The target is a DUF1488 domain-containing protein from Caballeronia.

Target sequence: MTFCQIMTSKPEINANISADSASVSFIALSRNNAIQCIITRKALEQCFWVPAGASDARLLKALLDGYERISARAHRKFLAHPASSIRLDVIDFAS

Starting nanobody, numbered sequentially along the chain: QVQLVESGGGSVQAGGSLRLSCAASGNTSRVFTMGWFRQGPGKEREGVASILTVTSSTYYTDSVKGRFTISQDNAKNTIYLQMNSLKPEDTAMYFCAGKEGVSVRDLSPSAFEYWGRGTQVTVSS

Structure prediction before any mutation:
Amino acid sequence: MTFCQIMTSKPEINANISADSASVSFIALSRNNAIQCIITRKALEQCFWVPAGASDARLLKALLDGYERISARAHRKFLAHPASSIRLDVIDFAS
Amino acid sequence: QVQLVESGGGSVQAGGSLRLSCAASGNTSRVFTMGWFRQGPGKEREGVASILTVTSSTYYTDSVKGRFTISQDNAKNTIYLQMNSLKPEDTAMYFCAGKEGVSVRDLSPSAFEYWGRGTQVTVSS
Repeated sequence: MTFCQIMTSKPEINANISADSASVSFIALSRNNAIQCIITRKALEQCFWVPAGASDARLLKALLDGYERISARAHRKFLAHPASSIRLDVIDFAS
Repeated sequence: QVQLVESGGGSVQAGGSLRLSCAASGNTSRVFTMGWFRQGPGKEREGVASILTVTSSTYYTDSVKGRFTISQDNAKNTIYLQMNSLKPEDTAMYFCAGKEGVSVRDLSPSAFEYWGRGTQVTVSS
């Protein structure tokens, strides 16, 4: 599994930051699914090492760098609670 | 509210090099993809190269791969196009463009929101 993951190319990601800069919308892609998602700024700050009050560019970078982990969580949440849009907040990444 | 200003165009003989610059100003906080387009005589505007500013990921059209290099200086809100091994068919008006979207592979002119006025590149044989 690990070797196969190393050989895959980076996915092209479609992401947009909300007008109030409080969240980032994106599409979580898997083999057979495309899930509309939103991740909050708070989740990125608390769970993905983004400084509090960071720029929009820094938020976007964190989403793009963490895309695989974030998308995996979105798919698990979708399977448990199917919806047209999946919202990810701090609770979704807390252990 | 974004202004893009190209510079560095000019005339050069085939085989020569030029470096284009594009300085962005105004509200650039959400301009995440920038790129270069060109329009030759009697031709439609076509994408040349693009860069995702937050990761430095790049994309090139096939006709320029290996010859052109897009780069950036984020501290100056500036992108560059280093053009080597220039050919007469590279003769065109070169435009800087920007968009909020993050797809470097989408070089459709309609996908780009902001445009410069262009700088002329002329390559003589």

Every structure and every effect on binding described here comes from a predictive model, with nothing measured in a laboratory.

What happens with lysine in place of Arg30, in the binder's CDR1 loop?

Prediction: The variant is less likely to bind than the start, by the model. Arg30 forms a salt bridge with target Asp56 and hydrogen bonds to the backbone of target Ile17 and Ser18. Lysine keeps the charge, but the model cannot place this variant reliably, which suggests that arginine's broad, hydrogen-bonding tip matters too.

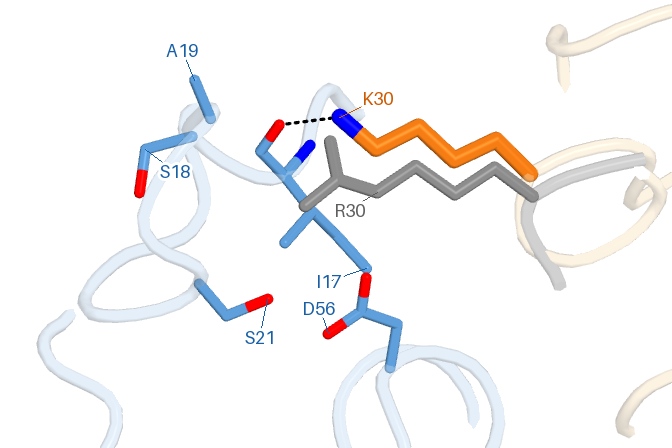
Lysine (new side chain, orange) in place of Arg30 (old side chain, gray), with target Ile17, Ser18 and Asp56 in blue. Throughout, dashed lines are the polar contacts of just the one model drawn; the description keeps to bonds found in a majority of the models.

How about glutamine in place of Arg30?

Prediction: The model rates binding less likely. Glutamine can donate hydrogen bonds, but it is shorter and has no charge to pair with target Asp56. No dependable arrangement of the complex emerges.

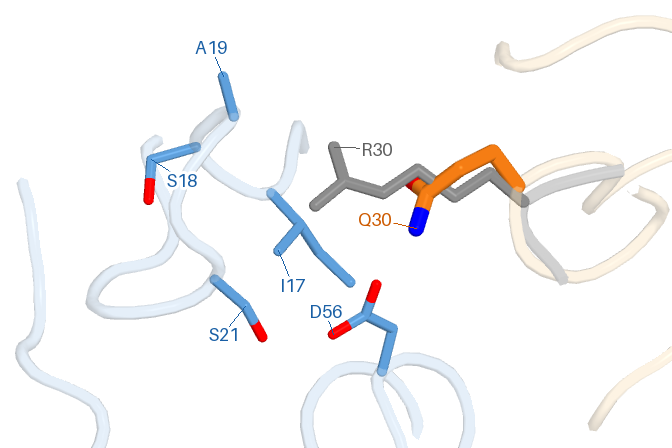
Glutamine in place of Arg30, overlaid on the earlier pose near target Ile17, Ser18 and Asp56.

What about proline in place of Arg30, with histidine in place of Leu52 and arginine in place of Thr55 in CDR2?

Prediction: This variant is less likely to bind, by the model, and its position on the target is uncertain. Proline cannot supply Arg30's salt bridge, while Leu52 and Thr55 only graze target Leu64 in the starting design. The mutations' separate effects are unknown.

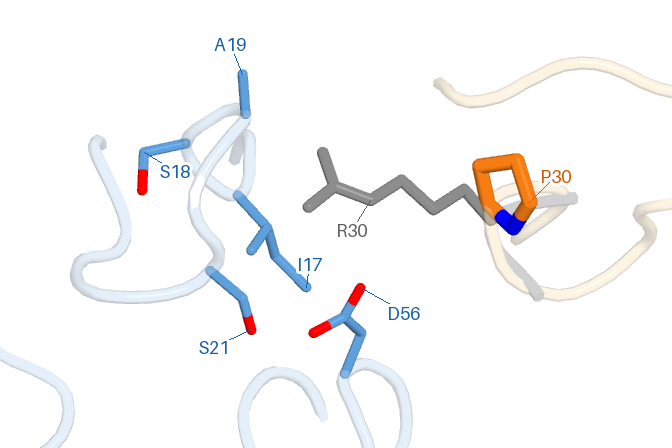
Proline in place of Arg30, overlaid on the earlier pose near target Ile17, Ser18 and Asp56.

What does leucine in place of Phe32, in CDR1, do?

Prediction: Binding becomes less likely in the model. Phe32 rests against target Ile17 and the helix residues Asp56, Ala57 and Leu60. The leucine variant has no clear docking position, perhaps because a smaller, branched side chain cannot cover this patch as a flat ring does.

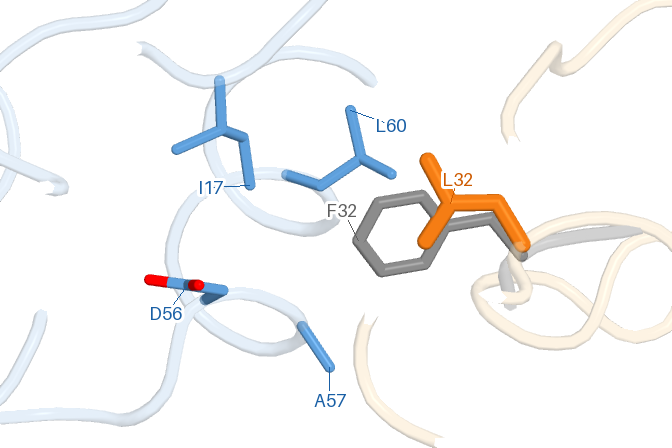
Leucine in place of Phe32, superimposed on the earlier pose with target Ile17, Asp56, Ala57 and Leu60.

And methionine in place of Phe32?

Prediction: The model again finds the variant less likely to bind and cannot settle on a placement. Methionine is hydrophobic and flexible, so greasiness alone seems insufficient here.

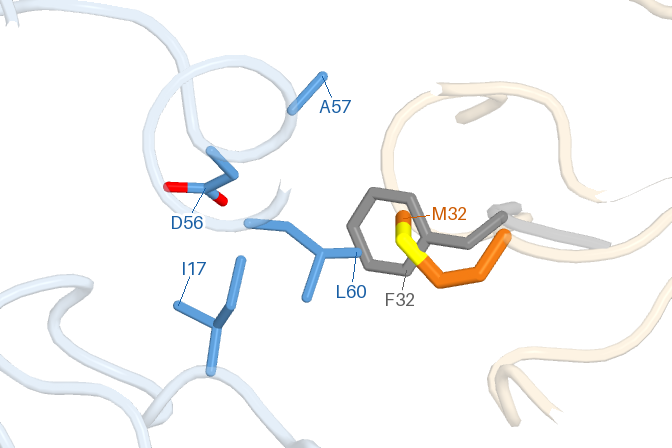
Methionine in place of Phe32, superimposed on the earlier pose with target Ile17, Asp56, Ala57 and Leu60.

What follows from alanine in place of Leu52, in CDR2?

Prediction: By the model, binding is less likely, and the start remains the best design so far. Leu52 only brushes target Leu64, yet trimming it leaves the complex without a reliable structure. So light a contact does not explain the loss.

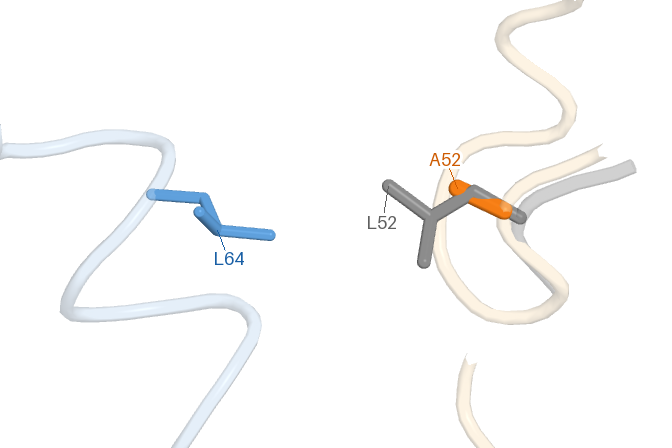
Alanine in place of Leu52, beside target Leu64.

How does the binder fare with alanine in place of Val102, in CDR3?

Prediction: It is more likely to bind, by the model, and Ala102 is carried forward. Valine leans on target Leu60. Alanine keeps that contact, nestles against target Ala15 and forms a backbone-to-backbone hydrogen bond with it. In this version of the loop, a smaller side chain may ease the approach to the target's strand.

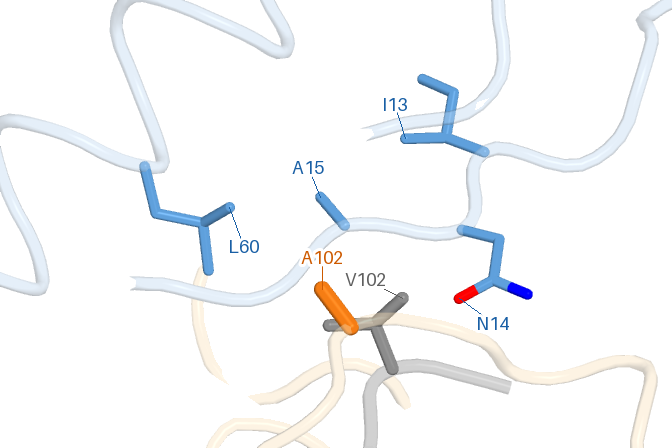
Alanine in place of Val102, with target Ile13, Asn14, Ala15 and Leu60.

What about methionine in place of its neighbor, Ser103?

Prediction: The model finds this about as likely to bind as the best design so far, so serine stays. Serine's hydrogen bond to target Glu12 gives way to packing against target Glu12 and Asn14, apparently an even trade.

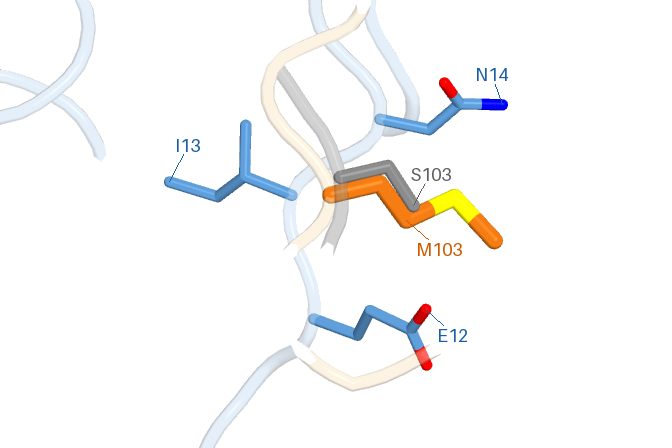
Methionine in place of Ser103, with target Glu12, Ile13 and Asn14.

What happens with serine in place of Glu100, also in CDR3?

Prediction: Binding is more likely, by the model, and Ser100 is kept. Glutamate only skims target Asn16, and serine lies just as lightly against target Ala15 and Asn16. Elsewhere, binder Arg30 shifts its packing from target Ile17 to Ala19 and gains a hydrogen bond to the Ala19 backbone. Removing a charge with no partner on the target may help, though the local contacts explain little.

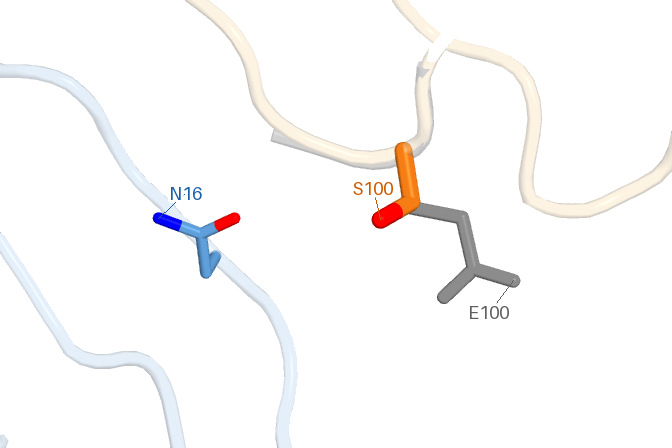
Serine in place of Glu100, beside target Asn16.

What does asparagine in place of Gly101 do to the same loop?

Prediction: The model judges the variant more likely to bind, making it the best design so far. Glycine scarcely reaches target Ala15 and Asn16. Asparagine hydrogen bonds to target Asn14, Asn16 and the backbone of Ala15, and also lies against Asn16. An amide both donates and accepts hydrogen bonds, which plausibly suits this polar strand enough to outweigh the loss of backbone hydrogen bonds from binder Val104 and Arg105 to target Glu12.

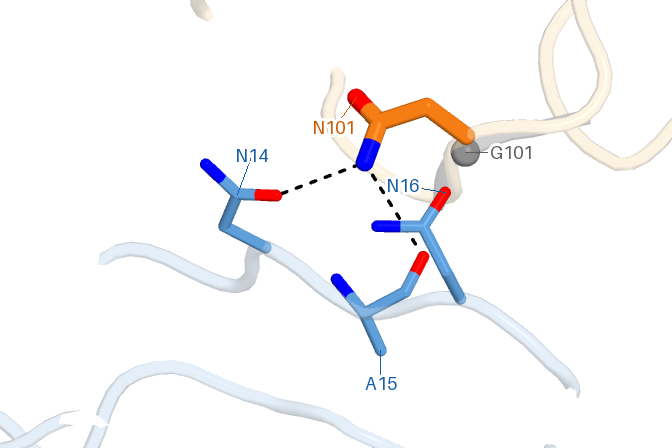
Asparagine in place of Gly101, with target Asn14, Ala15 and Asn16.

What comes of combining asparagine in place of Leu52, isoleucine in place of Val54 and lysine in place of Arg105?

Prediction: This variant is far less likely to bind, by the model, and is dropped. In CDR2, Asn52 loses leucine's light touch on target Leu64, while Ile54 keeps target Ala57 but trades Leu60 for Lys61. In CDR3, Lys105 rests on target Glu12, which arginine only grazes.

Hydrogen bonds appear elsewhere, to target Glu12 and the Ile17 backbone, but binder Asn101 loses its bond to target Asn16 and binder Ala102 its packing against target Ala15. Poorer fit along both helix and strand may be responsible, though no single mutation can be blamed.

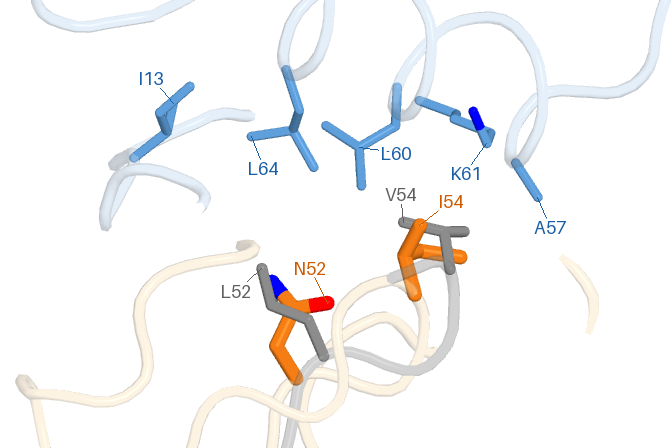
Isoleucine in place of Val54 and asparagine in place of Leu52, with target Ile13, Ala57, Leu60, Lys61 and Leu64.

How about arginine in place of Ala102?

Prediction: The model makes binding far less likely, so alanine stays. Ala102 fits against target Ala15 and Leu60, whereas the arginine variant cannot be positioned with any certainty. A long, charged side chain probably finds neither room nor a partner in this hydrophobic spot.

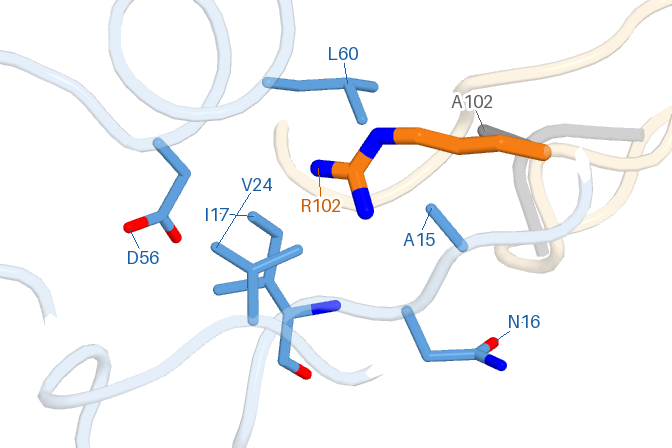
Arginine in place of Ala102, overlaid on the earlier pose near target Ala15, Ile17, Val24 and Leu60.

What about methionine in place of Phe32, arginine in place of Asn101 and asparagine in place of Ser103?

Prediction: Together they leave the design less likely to bind, by the model, and the set is not kept. Met32 touches target Asp56 and Leu60 but misses Ile17 and Ala57. Arg101 bonds to target Asn14 and rests on Ala15, without asparagine's bonds to Asn16 and the Ala15 backbone. Asn103 stays against target Asn14 but lacks serine's bond to the Ile13 backbone. Binder Arg30 gains a bond to the backbone of target Ile17, which apparently does not offset the combined losses.

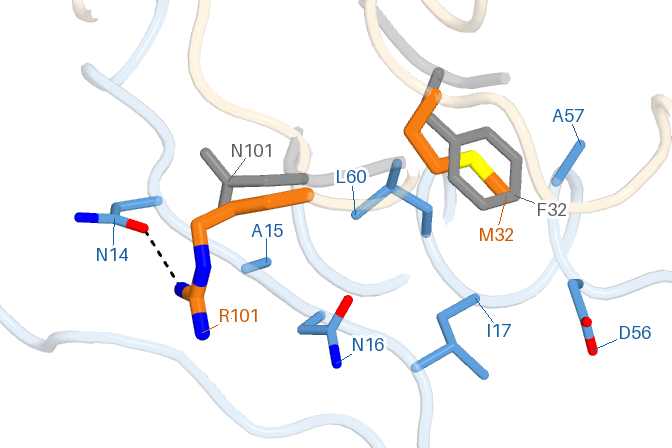
Methionine in place of Phe32 and arginine in place of Asn101, with target Asn14 through Ile17, Asp56, Ala57 and Leu60.

What does tyrosine in place of Arg105 do?

Prediction: By the model, the variant is less likely to bind, so arginine remains. Arg105 only brushes target Lys10 and Glu12, while Tyr105 lies against Glu12 and makes a backbone hydrogen bond to it. Binder Ser103 and Arg30 gain bonds to target Glu12 and the Ile17 backbone, respectively, but binder Asn101 loses its bond to the backbone of target Ala15. Closer contact with Glu12 may come at the expense of a more valuable fit at position 101.

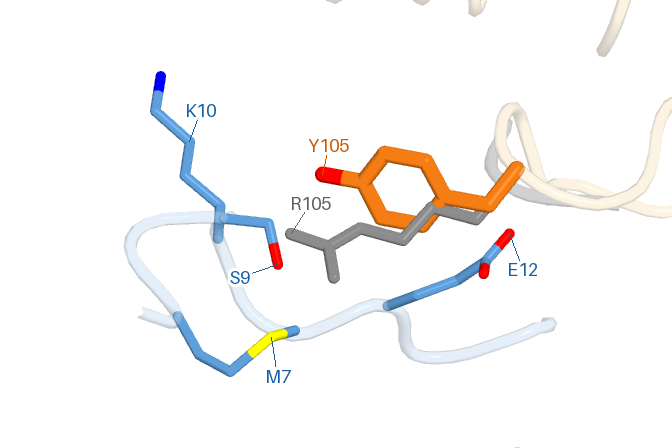
Tyrosine in place of Arg105, with target Met7, Ser9, Lys10 and Glu12.

What happens with glycine in place of Arg30?

Prediction: Binding is far less likely in the model, and arginine is retained. In the best design so far, Arg30 lies against target Ile17 and Ala19, bonds to the backbone of Ser18 and Ala19, and pairs with Asp56. Glycine, with no side chain, makes no lasting contact, which supports reading Arg30 as an anchor.

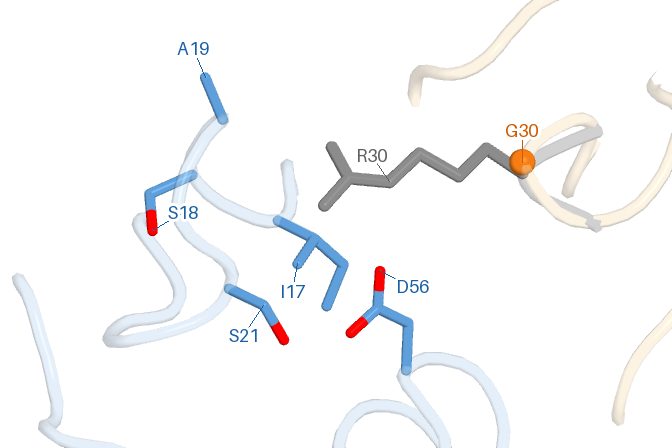
Glycine in place of Arg30, with target Ile17, Ser18, Ala19 and Asp56.

What comes of aspartate in place of Thr55, asparagine in place of Ser103 and serine in place of Ala111?

Prediction: The variant is more likely to bind, by the model, and all three mutations are carried forward. In CDR2, Asp55 settles against target Leu64, which threonine hardly reaches. In CDR3, Asn103 keeps the contact with target Asn14 but gives up the bond to the Ile13 backbone, and position 111 has no consistent target contact before or after. Fuller contact with Leu64 may contribute, but aspartate is no obvious partner for leucine, and the credit cannot be divided.

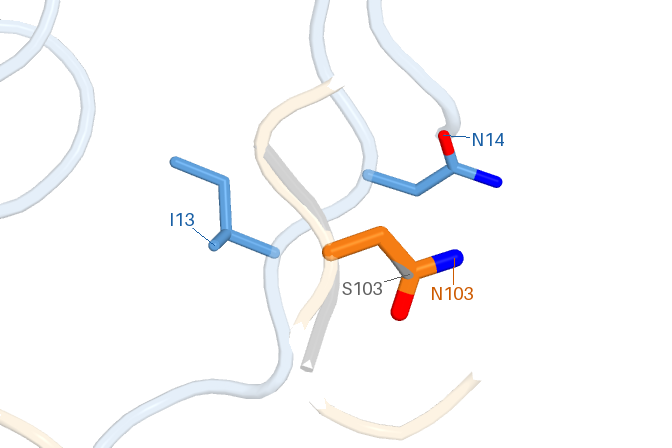
Asparagine in place of Ser103, with target Ile13 and Asn14.

And valine in place of Ala102, restoring the starting residue?

Prediction: The model finds it about equally likely to bind, so alanine stays. Valine now makes the same backbone hydrogen bond with target Ala15 and the same contacts with Ala15 and Leu60, although binder Phe32 loses its packing against target Ile17, and binder Val54 against target Leu60. Alanine's earlier advantage therefore seems to depend on its surroundings, and the intervening mutations may now hold the loop against the strand with either residue.

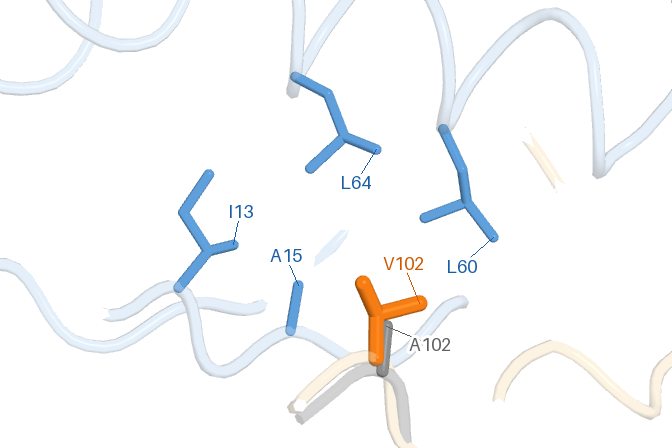
Valine in place of Ala102, with target Ile13, Ala15, Leu60 and Leu64.

The best design overall differs from the start by Asp55, Ser100, Asn101, Ala102, Asn103 and Ser111. By the model, it is far more likely to bind than the starting nanobody, and its interface is predicted with confidence.

Final sequence: QVQLVESGGGSVQAGGSLRLSCAASGNTSRVFTMGWFRQGPGKEREGVASILTVDSSTYYTDSVKGRFTISQDNAKNTIYLQMNSLKPEDTAMYFCAGKSNANVRDLSPSSFEYWGRGTQVTVSS

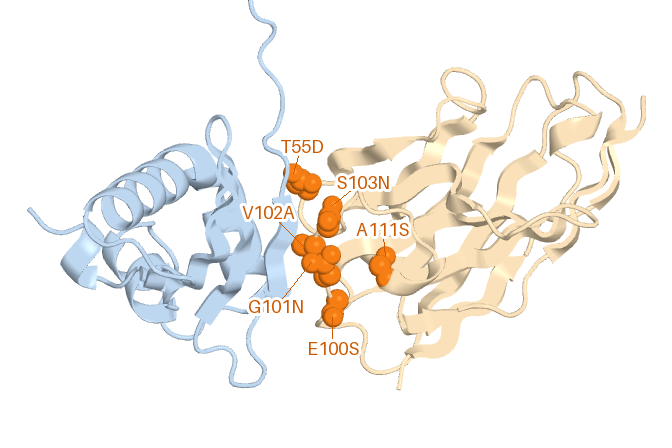
The whole final complex, with the target in pale blue, the binder in pale orange and the side chains that differ from the start as orange spheres.

Against this target, the predictions favor a binder anchored by CDR1. Position 30 calls for arginine, which pairs with target Asp56 while bonding to the backbone of target Ser18 and Ala19. Position 32 does best with phenylalanine, whose ring spans target Ile17 and the helix. In CDR2, the favored design keeps hydrophobic Leu52 against target Ile13 and Leu64, and Val54 against target Ala57 and Leu60.

In CDR3, the predictions favor a close fit to the target's strand: serine over glutamate at 100, asparagine at 101 to bond with target Asn14, Ala15 and Asn16, and a small hydrophobic residue at 102 whose backbone pairs with target Ala15. Binder position 103 seems more tolerant, and Asp55, Asn103 and Ser111 are supported only as a group.

The model's results argue against replacing binder Arg30, even with lysine, swapping Phe32 for leucine or methionine, trimming Leu52 to alanine, or putting a long, charged side chain at 102. They also disfavor variants that gain contacts with target Glu12 while giving up hydrogen bonds from binder Asn101.